Antibody side chains at a helix and strand surface of acylphosphatase

This site on a Bdellovibrionota acylphosphatase poses a mixed chemical problem. Nonpolar side chains from a helix and nearby strands lie among acidic and basic ones, so a binder must cover the greasy surface while leaving the charges with water or a suitable partner. The binder is an antibody Fv. All structures and binding outcomes here are computed predictions, and none comes from an assay.

Target sequence: MLQMTLIIKGKVQRVGFRYSVVDFVHSEKLPIVGHVRNMPDGSVHVIAQGDIEALKELHRFCTKGPPRAEVREVEQDLIQINKAEFSDFVVLAD

Starting design: VH: QVQLVQSGAEVKKPGASVKVSCKASGYNFTKSLLNWVRQATGQGLEWMGGMDISKGEIGYAQKFQGRVTMTTNTAISTAYMELSSLRSEDTAVYYCVRSPHFFDTPPNGKLVFPWGQGTLVTVSS VL: QSVLTQPPSASGTPGQRVTISCSGSSSNIGLLFVSWYQQLPGTAPKLLIYSNDERASGVPDRFSGSKSGTSASLAIGGLQSEDEADYYCAALDVLNGWQQVFGGGTRLTVL

A model of the two together, with the target as the first chain:
């Protein structure tokens, strides 16, 4: 299985971004575990573990975000992992 | 227009080096993946190495490790591939290729991932 | 030997549907996306399909891609004479530090 890391830059904090990501994963029933958090530099970071098709859908959502977001850039990385390291997909507190 | 334009054909002797340039235009060069692929006459495609330009990360194919060096000059949106200790079996067309990231979603439509026009390198005595 | 295995040739008549297979492993096609390239005679390759089934810009919808397990397939419906070309599958492979791998290519002849 895979782990995707996203670094989302732009007007992405204080626009409901993190909660919209969790809502997307749950409402679409994506088989993804991990978390989303705000970073001190103003970016939003996503750690997502799942198969490549599910991660593709999550990446697509994150390039847009919720209506109030203005996504300028999404950096991505991908690594192979042996097993899931989380039990759900959640917001991590600041 | 998204395009990659390569330097012209070269004739080299065995043991020499060649440096092929690849100038990008029409897209953000520094936030792209660039690969180098070669093809000998009548043969298939052979990956030589690739670059994640934004991260400054380079990976070389094991076959070319130690003989190939890939660099960029981001000020002029240009990538370079240098192959040393040339042999006759290095005679091929060399391509630079804009490659998709693991995931690419264009904001305004389908992305364009061109190949350069190719650079023929002939190695002969 | 190419890491991905393709038949060396395929053929069809105009209007037919032709399928080109690509066999890989759990370290490449079984884990990551597949791309397909078309190379017309005397030209550089062009991207046809990326992310398993996404058509590149300007590619007609009669070209389609799919994958199942460790294998992938390129389908060409409504075959036309201009489809006569070499076709290559490609994927990343994680076994020896994330490298691009290609199939050996399939020469498609339109009869």
């Amino acid at each position: 299985m895979l782990q995707m890391t996203l670094i989302i830059k732009g007007k992405v904090q204080r626009v409901g971004f993190r909660y919209s990501v969790v809502d997307f994963v749950h409402s679409e029933k994506l088989p993804i575990v991990g978390h989303v958090r705000n970073m001190p530099d103003g970016s939003v970071h996503v750690i997502a573990q799942g198969d490549i098709e599910a991660l593709k859908e999550l990446h697509r959502f994150c390039t847009k975000g919720p209506p109030r977001a203005e996504v300028r850039e999404v950096e991505q990385d991908l690594i192979q992992i042996n097993k899931a390291e989380f039990s759900d997909f959640v917001v991590l507190a600041d | 227009q998204v395009q990659l334009v390569q330097s012209g054909a070269e004739v080299k002797k065995p043991g020499a080096s060649v440096k092929v340039s690849c100038k990008a235009s029409g897209y953000n060069f520094t936030k792209s993946l660039l690969n180098w692929v070669r093809q000998a006459t009548g043969q298939g495609l052979e990956w030589m190495g690739g670059m994640d330009i934004s991260k400054g990360e380079i990976g070389y194919a094991q076959k070319f490790q130690g003989r190939v060096t890939m660099t960029t000059n981001t000020a002029i949106s240009t990538a370079y591939m240098e192959l040393s200790s040339l042999r006759s079996e290095d005679t091929a067309v060399y391509y630079c290729v804009r490659s998709p990231h693991f995931f690419d979603t264009p904001p305004n439509g389908k992305l364009v991932f061109p190949w350069g026009q190719g650079t023929l390198v002939t190695v002969s005595s | 030997q190419s890491v991905l295995t393709q038949p060396p040739s395929a053929s069809g008549t105009p209007g037919q549907r032709v399928t080109i297979s690509c066999s890989g492993s759990s370290s490449n096609i079984g884990l990551l996306f597949v791309s397909w390239y078309q190379q017309l005679p005397g030209t550089a390759p062009k991207l046809l399909i990326y992310s398993n089934d996404e058509r590149a810009s300007g590619v007609p919808d009669r070209f389609s891609g799919s994958k199942s397990g460790t294998s992938a397939s390129l389908a060409i419906g409504g075959l036309q004479s201009e489809d006569e070309a070499d076709y290559y599958c490609a994927a990343l492979d994680v076994l020896n530090g994330w490298q691009q791998v290609f199939g050996g290519g399939t020469r498609l002849t339109v009869l």

Binder residues carry the prefix H: or L: for the heavy or light chain, and target residues have no prefix. Numbering is sequential along each chain and follows no antibody scheme.

In the starting model, H:Phe103 of CDR-H3 lies between the helix (Ile52, Leu55, Lys56, His59) and the strands (Met4, Gln76, Leu78). The light chain covers Leu2, Ile52, Leu78 and Ile79, while salt bridges reach Lys56, Arg60, Glu73 and Asp77. Each trial modifies the best design so far and is compared with it.

Trial 1 puts serine in place of H:His101 in CDR-H3, which rests against Gln76, and tryptophan in place of L:Phe33 in CDR-L1, which touches Ile52 and Lys56. The pair comes out behind in the prediction. Serine makes no lasting contact, tryptophan keeps only Ile52, and H:Phe103 gives up Ile52 and Leu55 to H:Phe102. Either the shortened side chain or the bulkier ring could be unsettling the central packing.

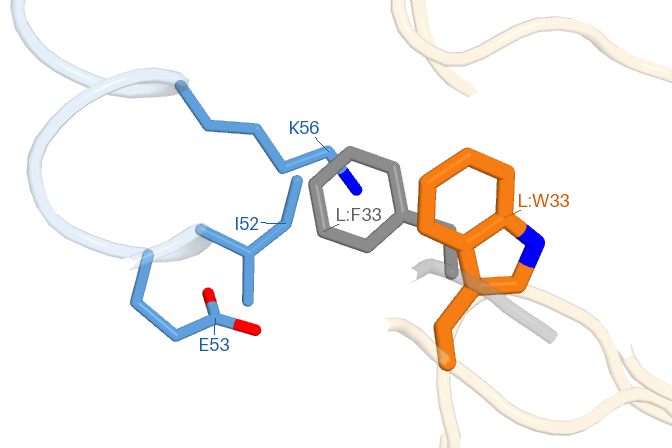
Tryptophan in place of L:Phe33 near Ile52, Glu53 and Lys56, with the old side chain gray, the new one orange and target residues blue. In every panel, a dashed line is a polar contact in that particular model; the discussion ignores those that don't recur across predictions.

Trial 2 introduces arginine in place of H:Glu57, a CDR-H2 residue with no steady target contact. The substitution is expected to enhance affinity and is carried forward. Arginine forms a salt bridge with Asp77, and H:Lys55 now lies against that residue. Reversing the charge probably turns a repulsion near this acidic strand into an attraction.

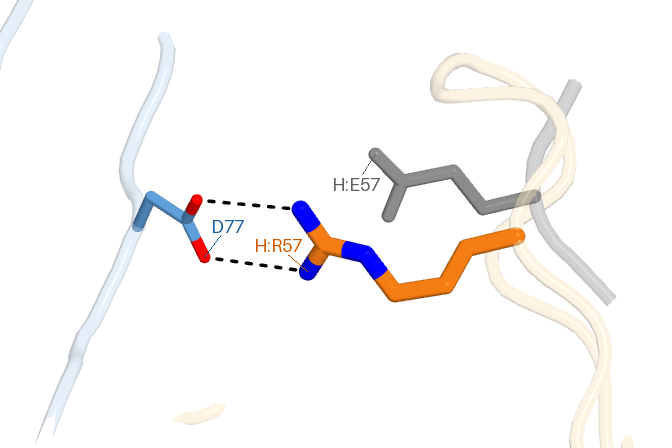
Arginine in place of H:Glu57, shown with Asp77.

Trial 3 combines leucine in place of H:Phe102, which touches Leu78, with tyrosine in place of L:Trp98 in CDR-L3, which covers Leu78 and Ile79. This design ranks far worse. Leucine still reaches Leu78, but tyrosine has no stable contact, and the H:Arg57 salt bridge disappears. Uncovering the nonpolar strand residues is a plausible cause, although the two substitutions cannot be separated here.

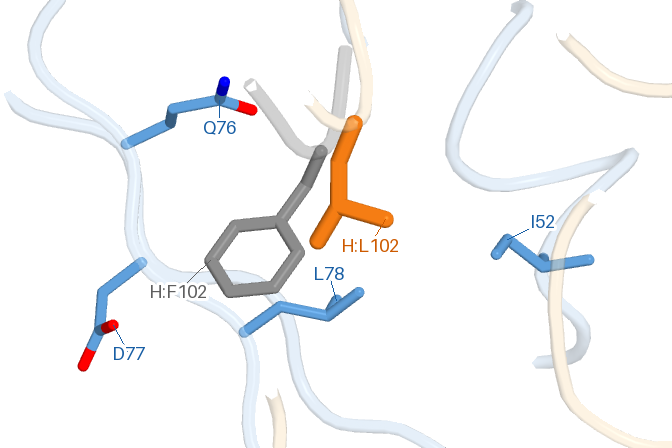
Leucine in place of H:Phe102, shown with Ile52, Gln76, Asp77 and Leu78.

Trial 4 tests leucine in place of L:Phe33, whose ring meets Ile52 and Lys56. The predicted ranking is essentially unchanged, and the substitution is not kept. Leucine holds Ile52 but loses Lys56, which gains a backbone hydrogen bond with L:Ser51. An aliphatic side chain appears sufficient to cover Ile52.

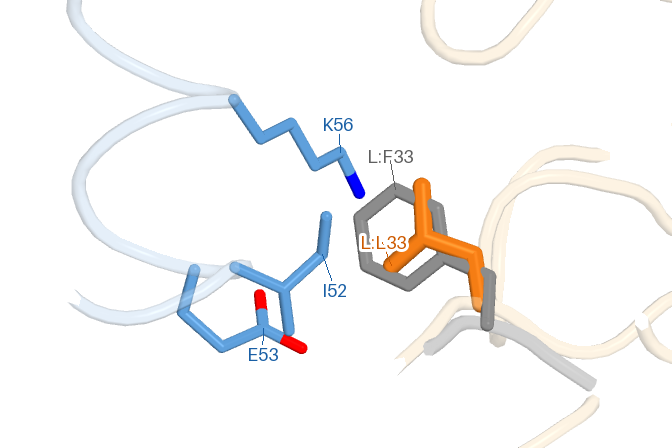
Leucine in place of L:Phe33, shown with Ile52, Glu53 and Lys56.

Trial 5 pairs leucine in place of H:Phe102, next to Leu78, with asparagine in place of H:Thr105, which lies against Arg60 in the current model. Together they are expected to reduce affinity. Leucine again retains Leu78, asparagine touches Thr63 instead of Arg60, and the salt bridge from L:Asp53 to Lys56 is lost. A poorer fit along the helix or the removal of the aromatic ring could be responsible.

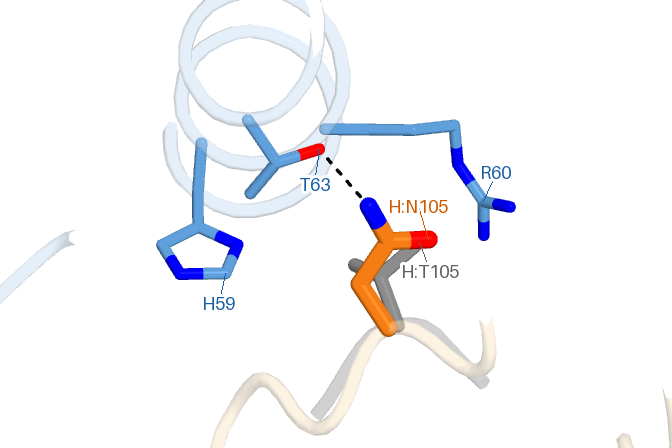
Asparagine in place of H:Thr105, shown with His59, Arg60 and Thr63.

In trial 6, phenylalanine stands in place of L:Leu31, a CDR-L1 residue touching Leu2 and Gln80. The design comes out behind in the prediction. The ring keeps both partners and adds Met1, so the contacts do not explain the decline.

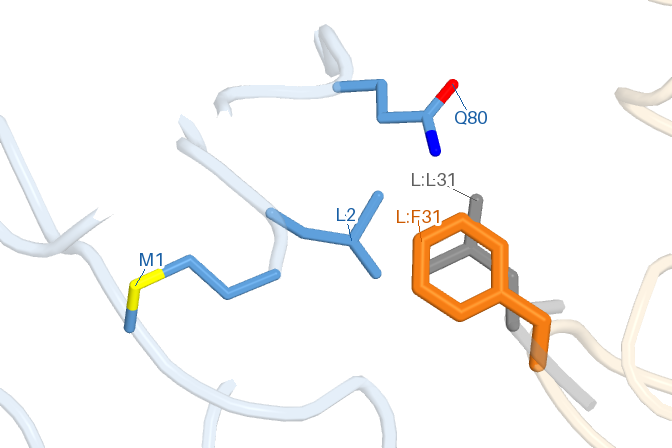
Phenylalanine in place of L:Leu31, shown with Met1, Leu2 and Gln80.

Trial 7 puts isoleucine in place of L:Trp98, the side chain over Leu78 and Ile79. Predicted affinity falls sharply. Isoleucine makes no persistent contact with the target. Because this substitution is made alone, it suggests that hydrophobicity is not enough here and that the reach and broad face of the indole matter.

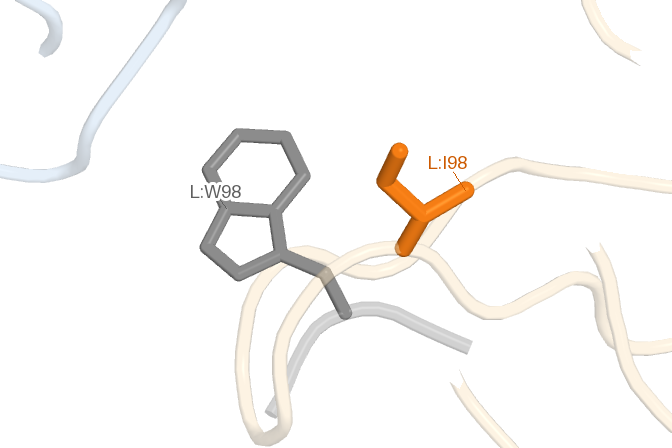
Isoleucine in place of L:Trp98, with the old binder laid onto the new pose and no target residue close enough to be drawn.

Trial 8 places tyrosine in place of H:Phe102, whose ring contacts Leu78. The result is level with the best design so far, which stays as it is. Tyrosine preserves the Leu78 contact and also reaches Asp77. The polar strand edge seems to accommodate a hydroxyl, without a clear benefit in this setting.

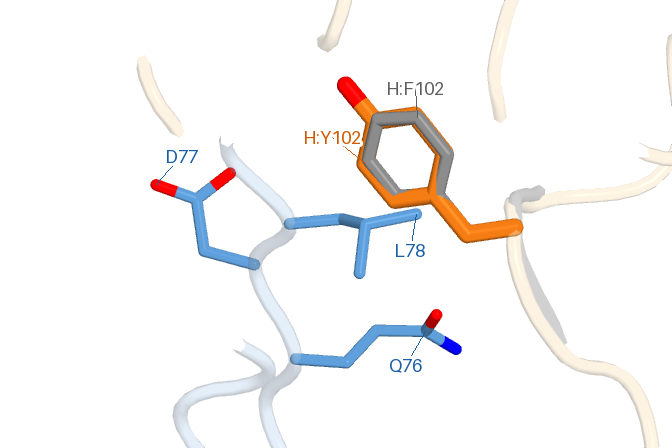
Tyrosine in place of H:Phe102, shown with Gln76, Asp77 and Leu78.

Trial 9 uses glycine in place of H:His101, which in the current model both touches Gln76 and hydrogen bonds to it, and phenylalanine in place of L:Trp98, over Leu78 and Ile79. The combination ranks far worse. Glycine loses the Gln76 contact, whereas phenylalanine retains both partners of the tryptophan. A looser CDR-H3 loop, a smaller aromatic surface or both may account for the drop.

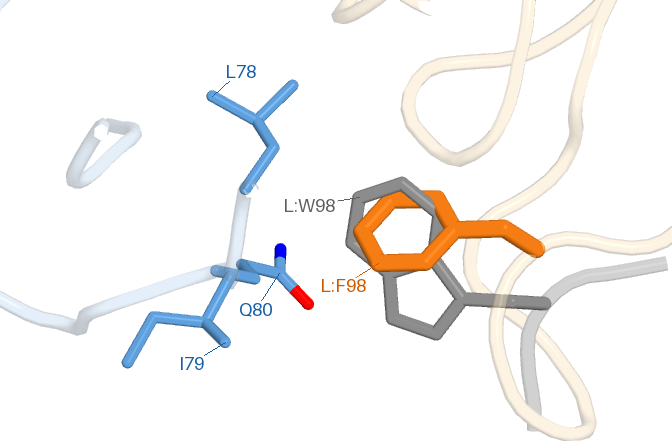
Phenylalanine in place of L:Trp98, shown with Leu78, Ile79 and Gln80.

Trial 10 examines isoleucine in place of L:Leu32, which sits against Leu2. Little change in affinity is predicted, and the leucine stays. Isoleucine contacts Ile52 instead, while L:Trp98 takes over Leu2 and gains a hydrogen bond to the Leu78 backbone. Salt bridges from L:Asp53 and L:Glu54 are lost, so the gains and losses may cancel.

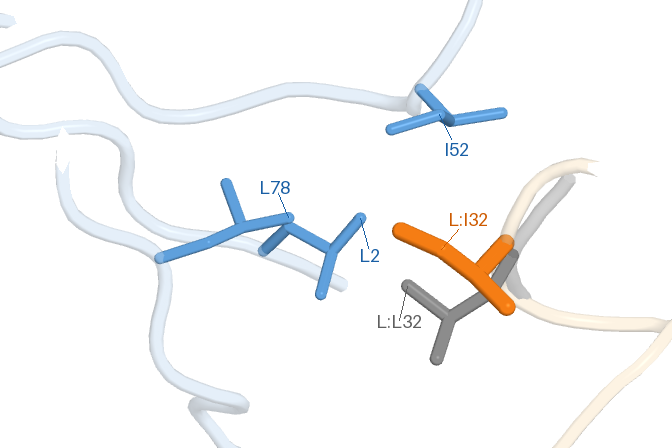
Isoleucine in place of L:Leu32, shown with Leu2, Ile52 and Leu78.

Trial 11 brings together tyrosine in place of H:Phe102, beside Leu78, and leucine in place of L:Phe33, beside Ile52 and Lys56. The pair comes out ahead in the prediction, and both substitutions are carried forward. Tyrosine now spans Gln76, Asp77 and Leu78, and leucine keeps both helix contacts. L:Ser51 gains a backbone hydrogen bond with Lys56, although L:Glu54 loses its salt bridge to that lysine. Each substitution is neutral alone, so the benefit belongs to the combination. The smaller residue at the helix may let the tyrosine settle more fully along the strand.

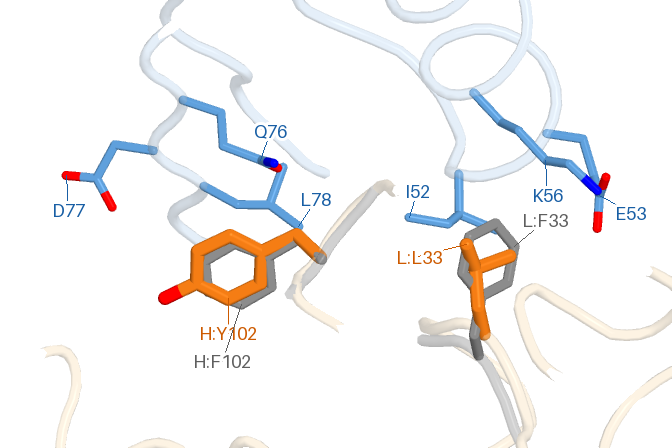
Tyrosine in place of H:Phe102 and leucine in place of L:Phe33, shown with Ile52, Glu53, Lys56, Gln76, Asp77 and Leu78.

Trial 12 puts leucine in place of H:Phe103, the ring between helix and strands, and isoleucine in place of L:Leu31, which now touches only Leu2. The design ranks worse. The new leucine keeps Met4, Ile52, Lys56 and His59 but no longer packs against Leu55, Gln76 or Leu78, while isoleucine reaches Leu2 and Gln80. Incomplete filling of the central pocket is a likely reason, though the light chain substitution may contribute.

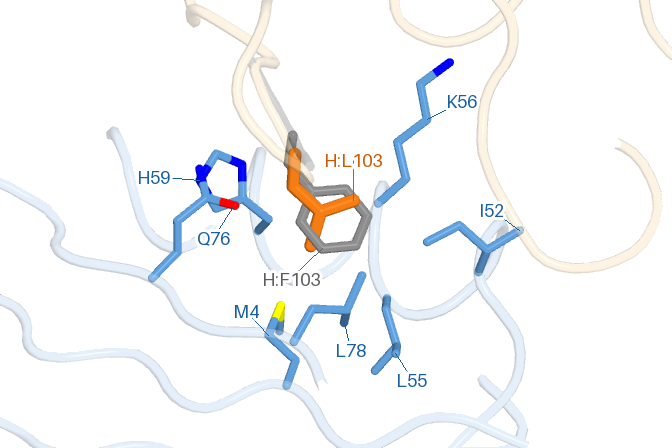
Leucine in place of H:Phe103, shown with Met4, Ile52, Leu55, Lys56, His59, Gln76 and Leu78.

Trial 13 introduces isoleucine in place of H:Pro107, a CDR-H3 residue with no lasting hold on the target. This is expected to enhance affinity, and the substitution is kept. Isoleucine lies against Thr63 and Glu73, and H:Lys31 adds a salt bridge with Glu75. The branched side chain probably extends the interface by covering the threonine methyl group and the nonpolar stem of the glutamate.

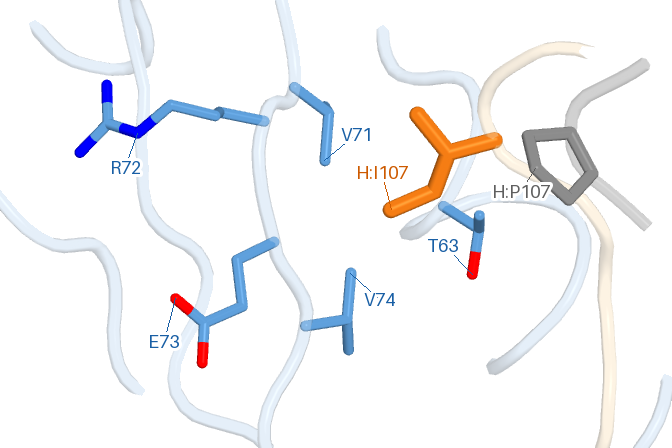
Isoleucine in place of H:Pro107, shown with Thr63, Val71, Arg72, Glu73 and Val74.

Trial 14 tests lysine in place of L:Ser51, the CDR-L2 residue that shares a backbone hydrogen bond with Lys56. The design falls far behind in the prediction. That bond survives, but H:Phe103 loses Leu78, and H:Thr105 loses both its hydrogen bond to His59 and its contact with Arg60. A long cation near Lys56 and Arg60 may cause repulsion and crowding that displace CDR-H3.

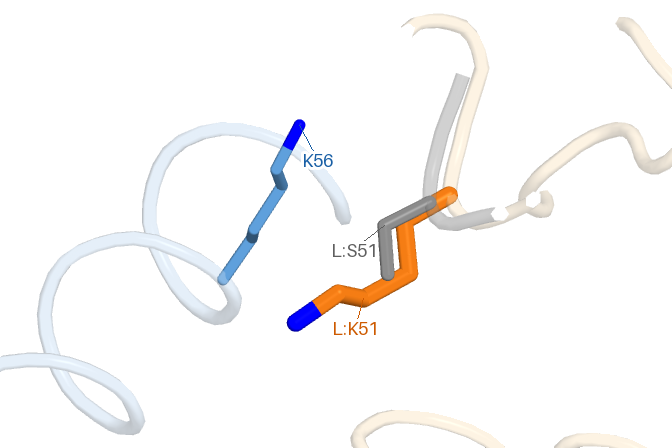
Lysine in place of L:Ser51, shown with Lys56.

Trial 15 has glycine in place of H:Tyr102, which lies along Gln76, Asp77 and Leu78. A large reduction in affinity is expected. Glycine makes no steady contact, H:His101 leaves Gln76, and H:Phe103 loses Leu78 and its backbone hydrogen bond to Gln76. The side chain at this position seems both to cover the strand and to hold the neighboring loop residues against it.

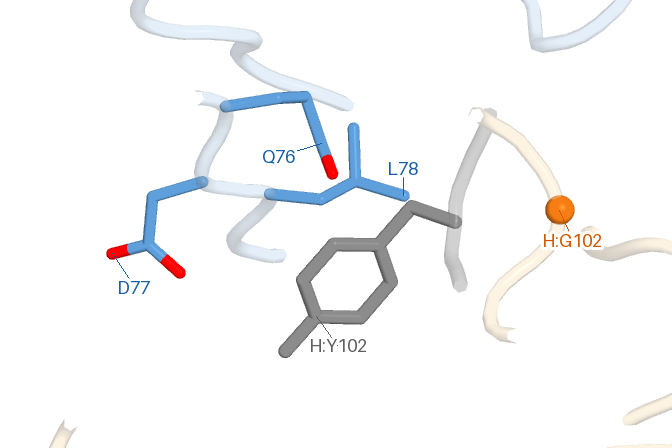
Glycine in place of H:Tyr102, shown with Gln76, Asp77 and Leu78.

Trial 16 combines aspartate in place of H:Tyr102, along that same strand, with asparagine in place of L:Leu32, against Leu2. It ranks far worse. The predicted binding arrangement is too uncertain for new contacts to be assigned. A carboxylate near Asp77 and an amide against Leu2 are both plausible mismatches, but their effects cannot be told apart.

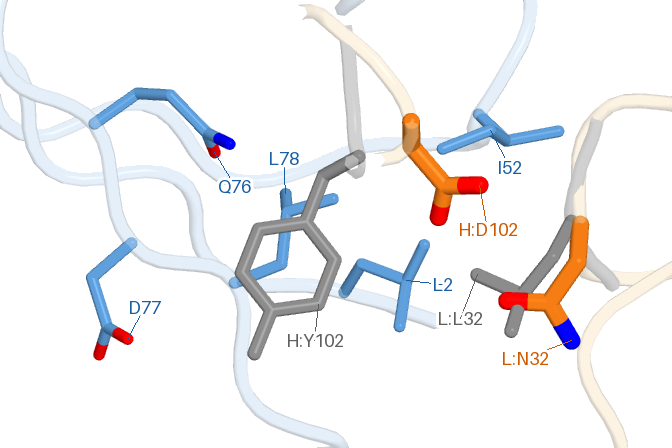
Aspartate in place of H:Tyr102 and asparagine in place of L:Leu32, shown with Leu2, Ile52, Gln76, Asp77 and Leu78.

The best design overall is the one from trial 13, which carries H:Arg57, H:Tyr102, H:Ile107 and L:Leu33. It ranks far better than the starting design, and its interface is predicted with confidence.

Final design: VH: QVQLVQSGAEVKKPGASVKVSCKASGYNFTKSLLNWVRQATGQGLEWMGGMDISKGRIGYAQKFQGRVTMTTNTAISTAYMELSSLRSEDTAVYYCVRSPHYFDTPINGKLVFPWGQGTLVTVSS VL: QSVLTQPPSASGTPGQRVTISCSGSSSNIGLLLVSWYQQLPGTAPKLLIYSNDERASGVPDRFSGSKSGTSASLAIGGLQSEDEADYYCAALDVLNGWQQVFGGGTRLTVL

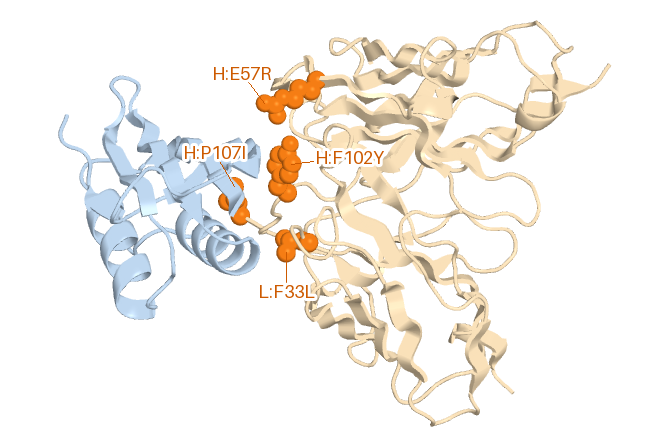
The whole final complex, with the target pale blue, the binder pale orange and the side chains that differ from the start as orange spheres.

For this target, the predictions favor an aromatic center: H:Phe103 between the helix and strands, H:Tyr102 along Gln76 to Leu78, and L:Trp98 over Leu78 and Ile79. Around it they favor medium-sized aliphatic residues, with L:Leu31 and L:Leu32 at Leu2, H:Ile107 at Thr63 and Glu73, and L:Leu33 at Ile52, the last giving a gain only together with H:Tyr102. At the rim they favor complementary charges, with H:Arg57 and H:Lys31 facing the acidic strand and L:Asp53 and L:Glu54 facing Lys56 and Arg60.

The clearest things to avoid, according to the predictions, are trading L:Trp98 for a smaller aliphatic residue, removing the side chain of H:Tyr102, and placing lysine at L:Ser51 beside the basic helix. An aromatic ring in place of L:Leu31 is also disfavored, despite its added contact. Keeping H:His101, H:Phe103 and H:Thr105 and avoiding a polar residue at L:Leu32 are less certain preferences, because those substitutions occur only in pairs.